Student: One lysine on this target meets both a helix and a loop of the binder, hydrogen bonding to the binder's backbone. The target is the sulfur reduction protein DsrE from Flavobacteriaceae, possibly just one domain of it, and the binder is a 74-residue miniprotein.

Target: MKTPIHYITILGLVLLSTITLHAQHVNPEKHNYFILSKNIQQLKPITITAHALAEEDPKNHGELHVVFCGKTVRDIPGSAFFNQLLEDSKSAPIKIFVCGLSLKKFNVTPDNLPENIKVIDNGILYALQMKKQGFITLTI

Starting binder: QNYNFSADVKEFFQDLLDFFEDDDDDGGLTRAMLREMFRIALGDGYEDLINAFLRAFDNGAAAAIRFLRRLIAQ

The two are predicted to dock like this:
Amino acid sequence: MKTPIHYITILGLVLLSTITLHAQHVNPEKHNYFILSKNIQQLKPITITAHALAEEDPKNHGELHVVFCGKTVRDIPGSAFFNQLLEDSKSAPIKIFVCGLSLKKFNVTPDNLPENIKVIDNGILYALQMKKQGFITLTI
Amino acid sequence: QNYNFSADVKEFFQDLLDFFEDDDDDGGLTRAMLREMFRIALGDGYEDLINAFLRAFDNGAAAAIRFLRRLIAQ
């Protein structure tokens, strides 16, 4: 009994593992996630989701990245509410980014950002790159 | 022209559309950045489409928005 799809899937996973050992990038044996969000308030349900995904299969949990893009970036500077969400997120296995194009478009200087947020030059391009690296992606 | 874009490609078009629709502004995106983004999203064989989009982009954010809406509706 043979399932050609099953063999292709297994072979693909083995090849990706081999490539990862000789190159760099995403570990195909892990579940990696990327979320593009247009609302900084969504960090709360994203943090809850990150915990749930890591607990579901901790041996295979890889990385979860979230990028905030769009006019929501104007709400980051000086926001006690968002600072609390950032503090709450520290217990979750997530990496938090903001889109540099959005910061520029909406006149938010990087100096006004909290310390534990990193800037990515182009968040939309980053989303495409994560898709190519095999991240499970969601725009919300 | 009638294309059959995947859900992932339509998501890219929508993300880019949303970026332009925020204040109808290109936000500092360049032709080179957009060409790279479209090539990554679409893969090989879409050079004529990419060039048509870039011509719309040269006419301003509003033209780029109209082009993207047409792509998403397909």

What surrounds that lysine?

Tutor: It is the target's Lys105, flanked by Leu101 and Phe106. The site continues across a hydrophobic stretch of Ile124, Leu125 and Leu128, with Lys38, Lys131 and Thr139 as polar partners. The binder covers it with two helices and the loop between them. All structures here, and every verdict on binding, are computed rather than measured.

Student: The binder's Met33, in the second helix, rests against the target's Leu101. What happens with phenylalanine in place of Met33?

Tutor: Predicted binding is greatly reduced, and the complex has no reliable arrangement from which to read contacts. A rigid ring may not fit where a flexible chain does.

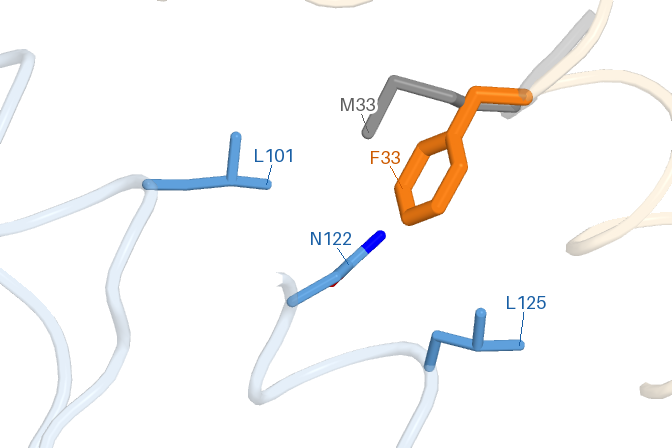
Phenylalanine in place of Met33, overlaid on the earlier pose near Leu101, Asn122 and Leu125, with the old side chain gray, the new one orange and target residues blue. In every panel, a dashed line is a polar contact in that particular model; some don't hold up in repeat predictions, and the text doesn't count them.

Student: In the loop, Asp25 lies against the target's Lys105 and hydrogen bonds to it through the backbone. What about tryptophan in place of Asp25?

Tutor: That design has sharply reduced predicted binding, and its placement is uncertain. Exchanging a small acid for a bulky ring probably disturbs the loop beside the positively charged lysine.

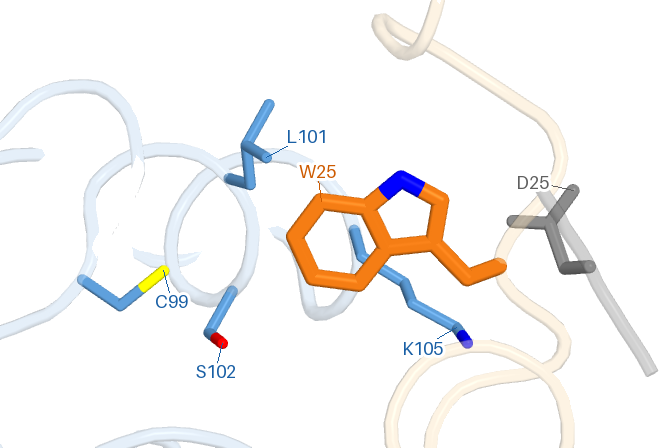
Tryptophan in place of Asp25, overlaid on the earlier pose near the target's Leu101, Ser102 and Lys105.

Student: Ala41, in the second helix, sits against the target's Leu128. How does asparagine in place of Ala41 fare?

Tutor: Predicted binding is reduced by a wide margin, with no trustworthy model of the complex. A larger, polar group presumably suits this close hydrophobic contact poorly.

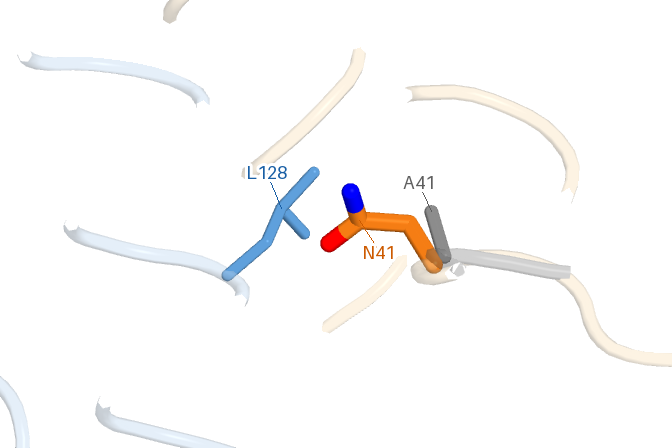
Asparagine in place of Ala41, overlaid on the earlier pose beside the target's Leu128.

Student: The loop's Asp23 only grazes the target's Phe106. Suppose we have leucine in place of Asp23?

Tutor: Predicted binding is essentially unchanged, so the substitution is not kept. The leucine meets the target's Gly70, Lys105 and Phe106. The binder's Asp25 gains a salt bridge to Lys105, and Asp15 and Asp22 also pick up contacts, but Phe19 and Asp22 lose their backbone hydrogen bonds to that lysine. Gains and losses appear to cancel.

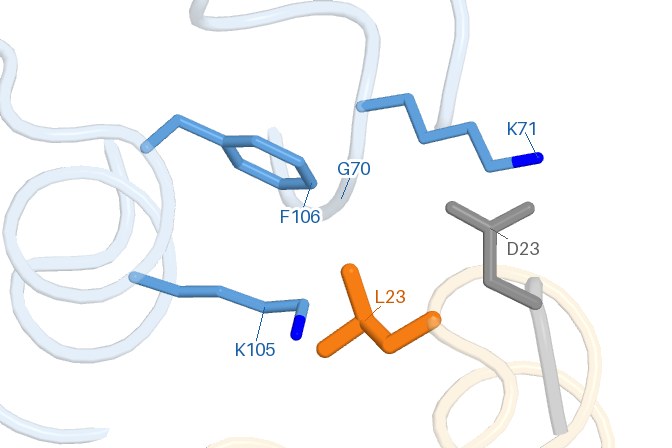
Leucine in place of Asp23 near the target's Gly70, Lys105 and Phe106, with the old binder overlaid on the new pose.

Student: Leu29, also in the loop, touches the target's Leu101. What does tryptophan in place of Leu29 do?

Tutor: It leaves predicted binding greatly reduced. The ring keeps Leu101 and reaches the target's Asn122 and Ile124, but the binder's Asp22 and Asp25 lose their backbone hydrogen bonds to Lys105. The added bulk seems to push the loop off the lysine.

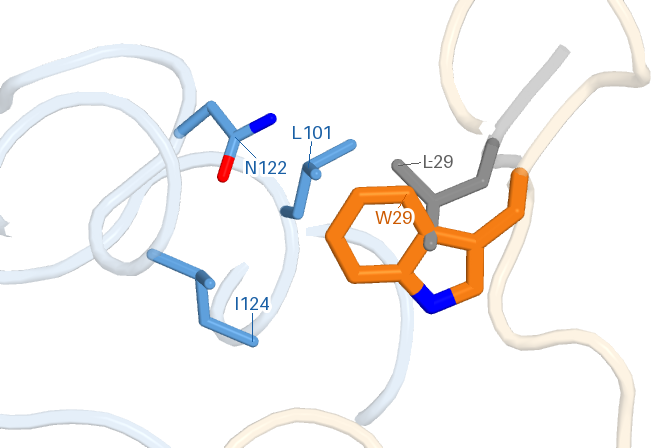
Tryptophan in place of Leu29, with the target's Leu101, Asn122 and Ile124.

Student: Back at the alanine facing the target's Leu128, what about lysine in place of Ala41?

Tutor: Predicted binding is again much reduced, and no dependable pose emerges. Together with the asparagine design, this suggests the spot wants something small and nonpolar, though size and polarity cannot be separated here.

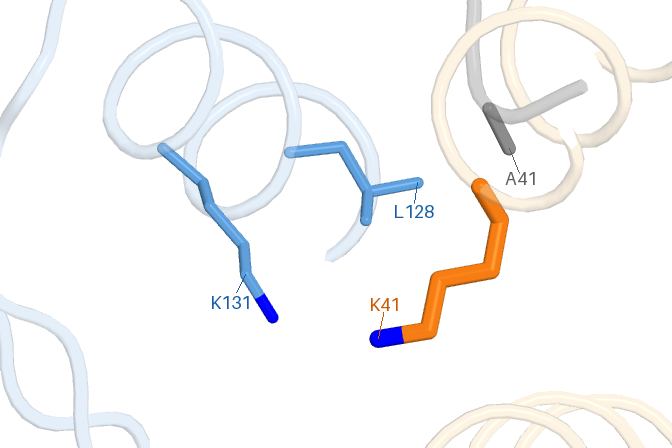
Lysine in place of Ala41, with the target's Leu128 and Lys131.

Student: Leu16, in the first helix, makes faint contact with the target's Ile124. And with isoleucine in place of Leu16?

Tutor: Predicted binding is reduced. The isoleucine settles more firmly against Ile124, yet the binder's Met33 comes away from the target's Leu101. Branching close to the backbone may shift how the binder's helices fit together.

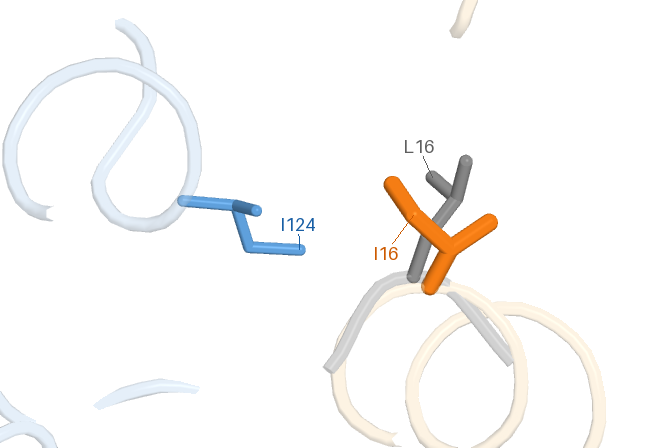
Isoleucine in place of Leu16, beside the target's Ile124.

Student: Returning to the methionine against the target's Leu101, how does isoleucine in place of Met33 do?

Tutor: The result is heavily reduced predicted binding and an unresolved pose. Isoleucine and phenylalanine are both hydrophobic, so that property alone seems insufficient. Methionine's slender, unbranched shape is probably what fits.

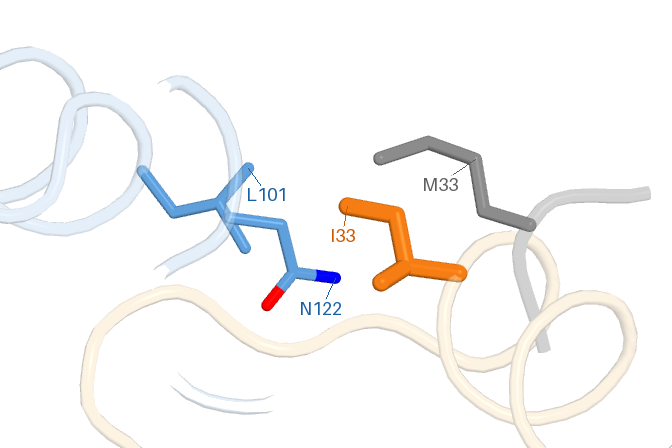
Isoleucine in place of Met33, with the target's Leu101 and Asn122.

Student: Glu36, in the second helix, just brushes the target's Leu125. What comes of valine in place of Glu36?

Tutor: Predicted binding is reduced. Valine holds no lasting contact with the target, and the binder's Met33 loses touch with the target's Leu101. A short, branched residue may lack the reach, and it generally suits a helix less well.

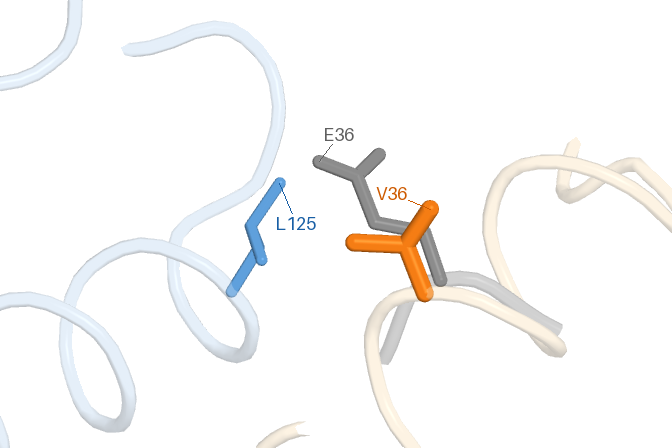
Valine in place of Glu36, near the target's Leu125.

Student: In the first helix, Glu11 forms a salt bridge with the target's Lys131 and hydrogen bonds to the side chain and backbone of its Thr139. What about glutamine in place of Glu11?

Tutor: Predicted binding stays about the same, and the glutamate is retained. Glutamine still lies against Thr139, but the salt bridge and hydrogen bonds disappear. They may add little net benefit, since water competes for such polar groups.

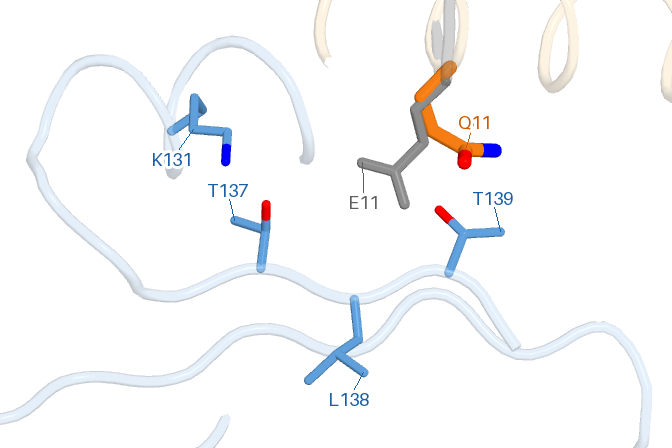
Glutamine in place of Glu11, with the target's Lys131, Thr137, Leu138 and Thr139.

Student: Its neighbor Phe12 nestles against the target's Ile124 and Leu128. What follows from lysine in place of Phe12?

Tutor: Predicted binding is severely reduced, and the binder cannot be placed with confidence. The likely cause is putting a charge where a ring covered a hydrophobic surface.

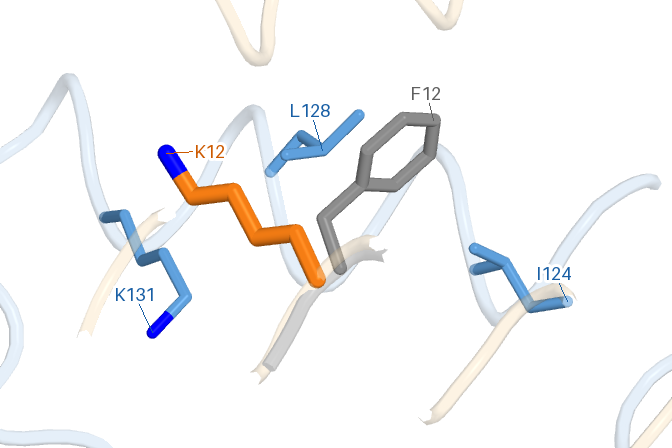
Lysine in place of Phe12, overlaid on the earlier pose near the target's Ile124, Leu128 and Lys131.

Student: The loop's Gly27 lightly touches the target's Leu101 and Lys105. How about glutamine in place of Gly27?

Tutor: This design has reduced predicted binding. Glutamine hydrogen bonds to Lys105, but the binder's Asp25 loses its hold on that lysine, and Met33 leaves the target's Leu101. Glycine may permit a turn that a residue with a side chain distorts.

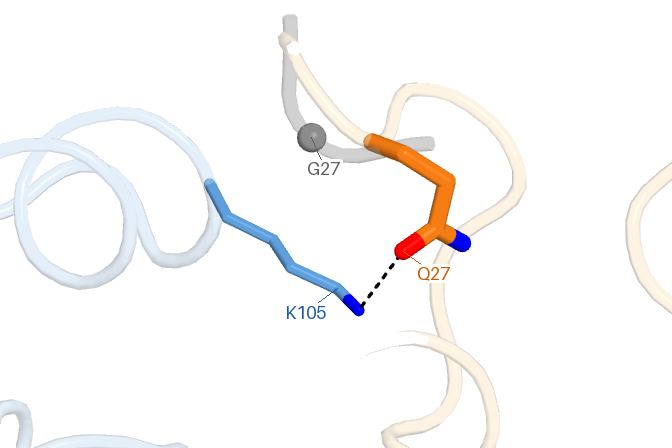
Glutamine in place of Gly27, beside the target's Lys105.

Student: At the aspartate that skims the target's Phe106, what happens with tyrosine in place of Asp23?

Tutor: Predicted binding is greatly reduced. Tyrosine contacts the target's Leu101, Ser102, Lys105 and Phe106, hydrogen bonding to the serine and the lysine. Meanwhile the binder's Phe19 leaves Lys105, and Asp22 loses its bond to the backbone of the target's Lys71. Leucine was tolerated despite also separating Phe19 from the lysine, so the larger ring may force a costlier rearrangement. The contacts alone do not explain so large a drop.

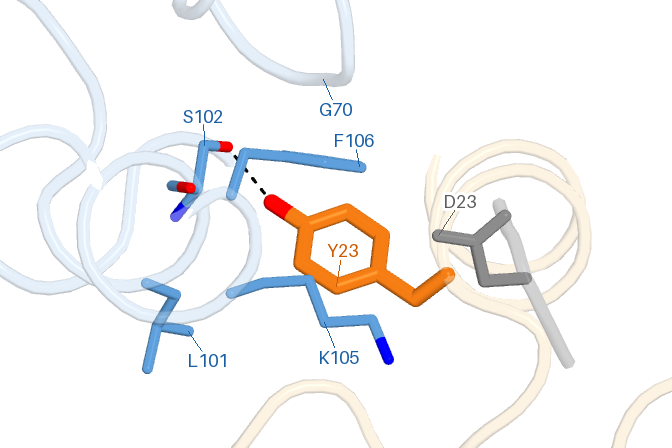
Tyrosine in place of Asp23, with the target's Leu101, Ser102, Lys105 and Phe106.

Student: Asp18, in the first helix, makes a salt bridge with the target's Lys38. What does asparagine in place of Asp18 give?

Tutor: Predicted binding is effectively unchanged, and the working design keeps its aspartate. Asparagine stays against Lys38 without the salt bridge, so this charge also looks dispensable on its own.

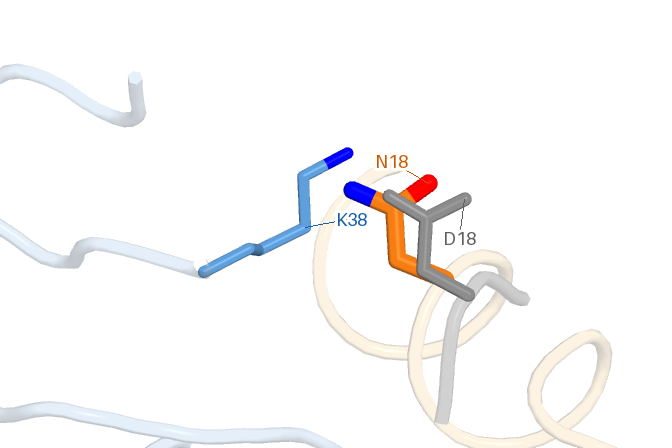
Asparagine in place of Asp18, beside the target's Lys38.

Student: Next to it, Phe19 contacts the target's Leu101, Lys105 and Ile124, with a backbone hydrogen bond to the lysine. What about tryptophan in place of Phe19?

Tutor: Here predicted binding is reduced. Tryptophan keeps those contacts and adds the target's Ser102, but the binder's Asp22 and Asp25 lose their backbone bonds to Lys105. As at position 29, a larger ring seems to crowd the loop.

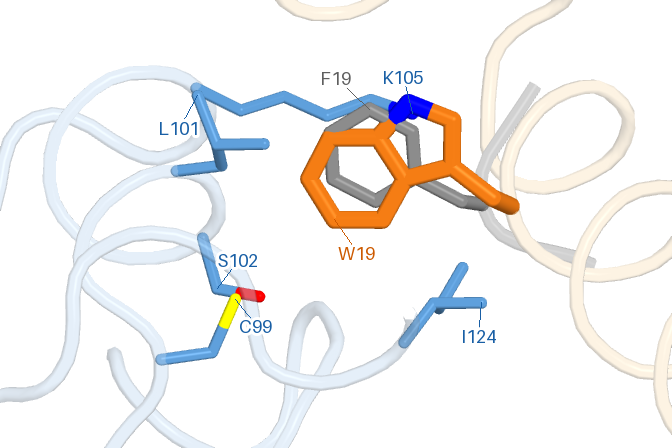
Tryptophan in place of Phe19, with the target's Leu101, Ser102, Lys105 and Ile124.

Student: The loop's Asp24 has no persistent contact with the target. What is the effect of glycine in place of Asp24?

Tutor: Predicted binding is improved, and this becomes the working design. Glycine only grazes the target's Lys105, and the binder's Asp25 no longer leans against that lysine, so the contacts do not account for the gain. Glycine may let the loop bend more comfortably, or ease repulsion within a run of aspartates.

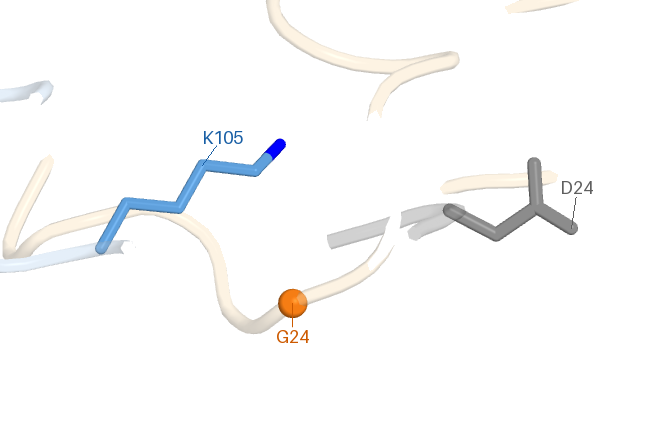
Glycine in place of Asp24 near the target's Lys105, with the old binder overlaid on the new pose.

Student: In this working design, the second helix's Met37 lies against the target's Asn122, Ile124 and Leu125. How does histidine in place of Met37 compare?

Tutor: Predicted binding is reduced, so methionine stays. Histidine hydrogen bonds to Asn122 and touches the target's Ile124, Leu125 and Leu128. However, the binder's Ala41 loses Leu128, Asp15 loses Ile124, and Glu11 drops a hydrogen bond to the target's Thr139. A stiff, polar ring probably sits less well on this hydrophobic patch.

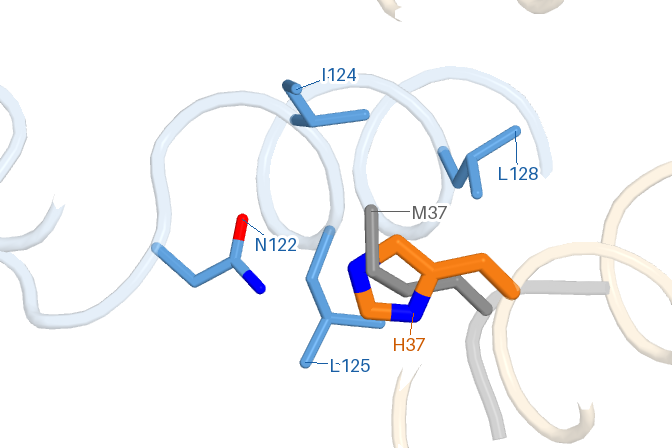
Histidine in place of Met37, with the target's Asn122, Ile124, Leu125 and Leu128.

Student: Glu36 still makes only light contact with the target's Leu125. What about arginine in place of Glu36?

Tutor: With arginine, predicted binding is improved, and the substitution joins the working design. It lightly touches the target's Leu125 and Gln129, while the binder's Asp22 gains contact with the target's Lys71. Such slight changes explain little. Unlike valine, arginine is long and suits a helix, and it may also offset the binder's many negative charges.

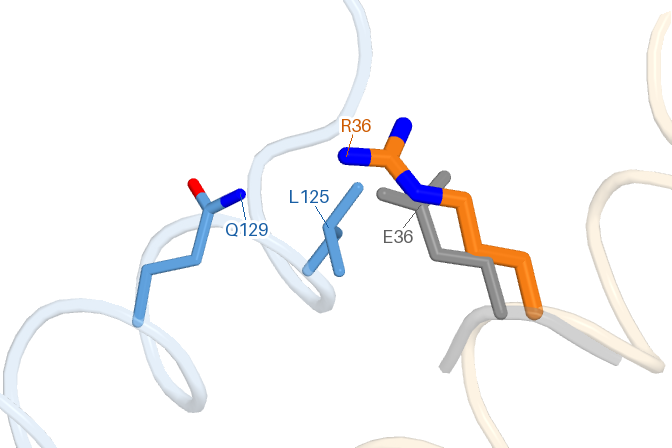
Arginine in place of Glu36, with the target's Leu125 and Gln129.

Student: Which design is best overall?

Tutor: The one with glycine in place of Asp24 and arginine in place of Glu36. Its predicted binding is greatly improved over the start, and its interface is modelled with confidence.

Final binder: QNYNFSADVKEFFQDLLDFFEDDGDDGGLTRAMLRRMFRIALGDGYEDLINAFLRAFDNGAAAAIRFLRRLIAQ

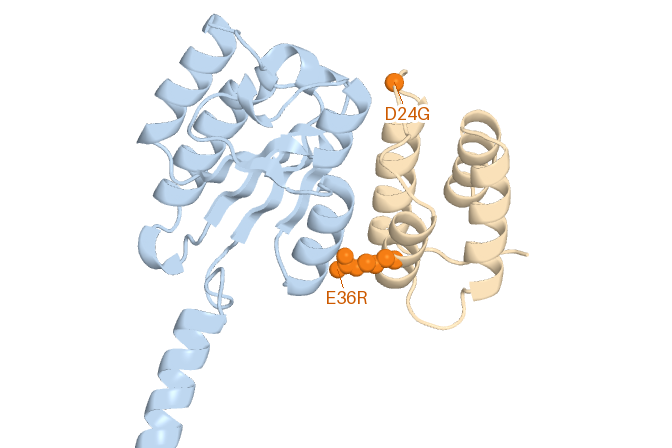
The whole final complex, with the target pale blue, the binder pale orange and the side chains that differ from the start as orange spheres.

Student: So what does this target want from a binder?

Tutor: The predictions favor closely fitted nonpolar side chains over the target's Leu101, Ile124, Leu125 and Leu128. On the binder, that means phenylalanine at 12 and 19, methionine at 37 and a small alanine at 41. They also favor keeping Leu16, Leu29 and Met33, which may help shape the binder even though they are not among the final design's main contacts.

Around the target's Lys105, they favor backbone hydrogen bonds from the binder's Phe19, Asp22 and Asp25, with glycine at 24 and 27. In the final model, the binder's Asp26 adds a salt bridge to that lysine. At the edge, long arginine is preferred at binder position 36, while the charges at 11 and 18 can each be neutralized with little predicted effect.

What to avoid, by these predictions, is bulky rings in or beside the loop, polar or charged groups against the hydrophobic patch, and side chains that branch near the backbone at 16, 33 or 36. Extra contacts made by one residue often come at the expense of the fit elsewhere.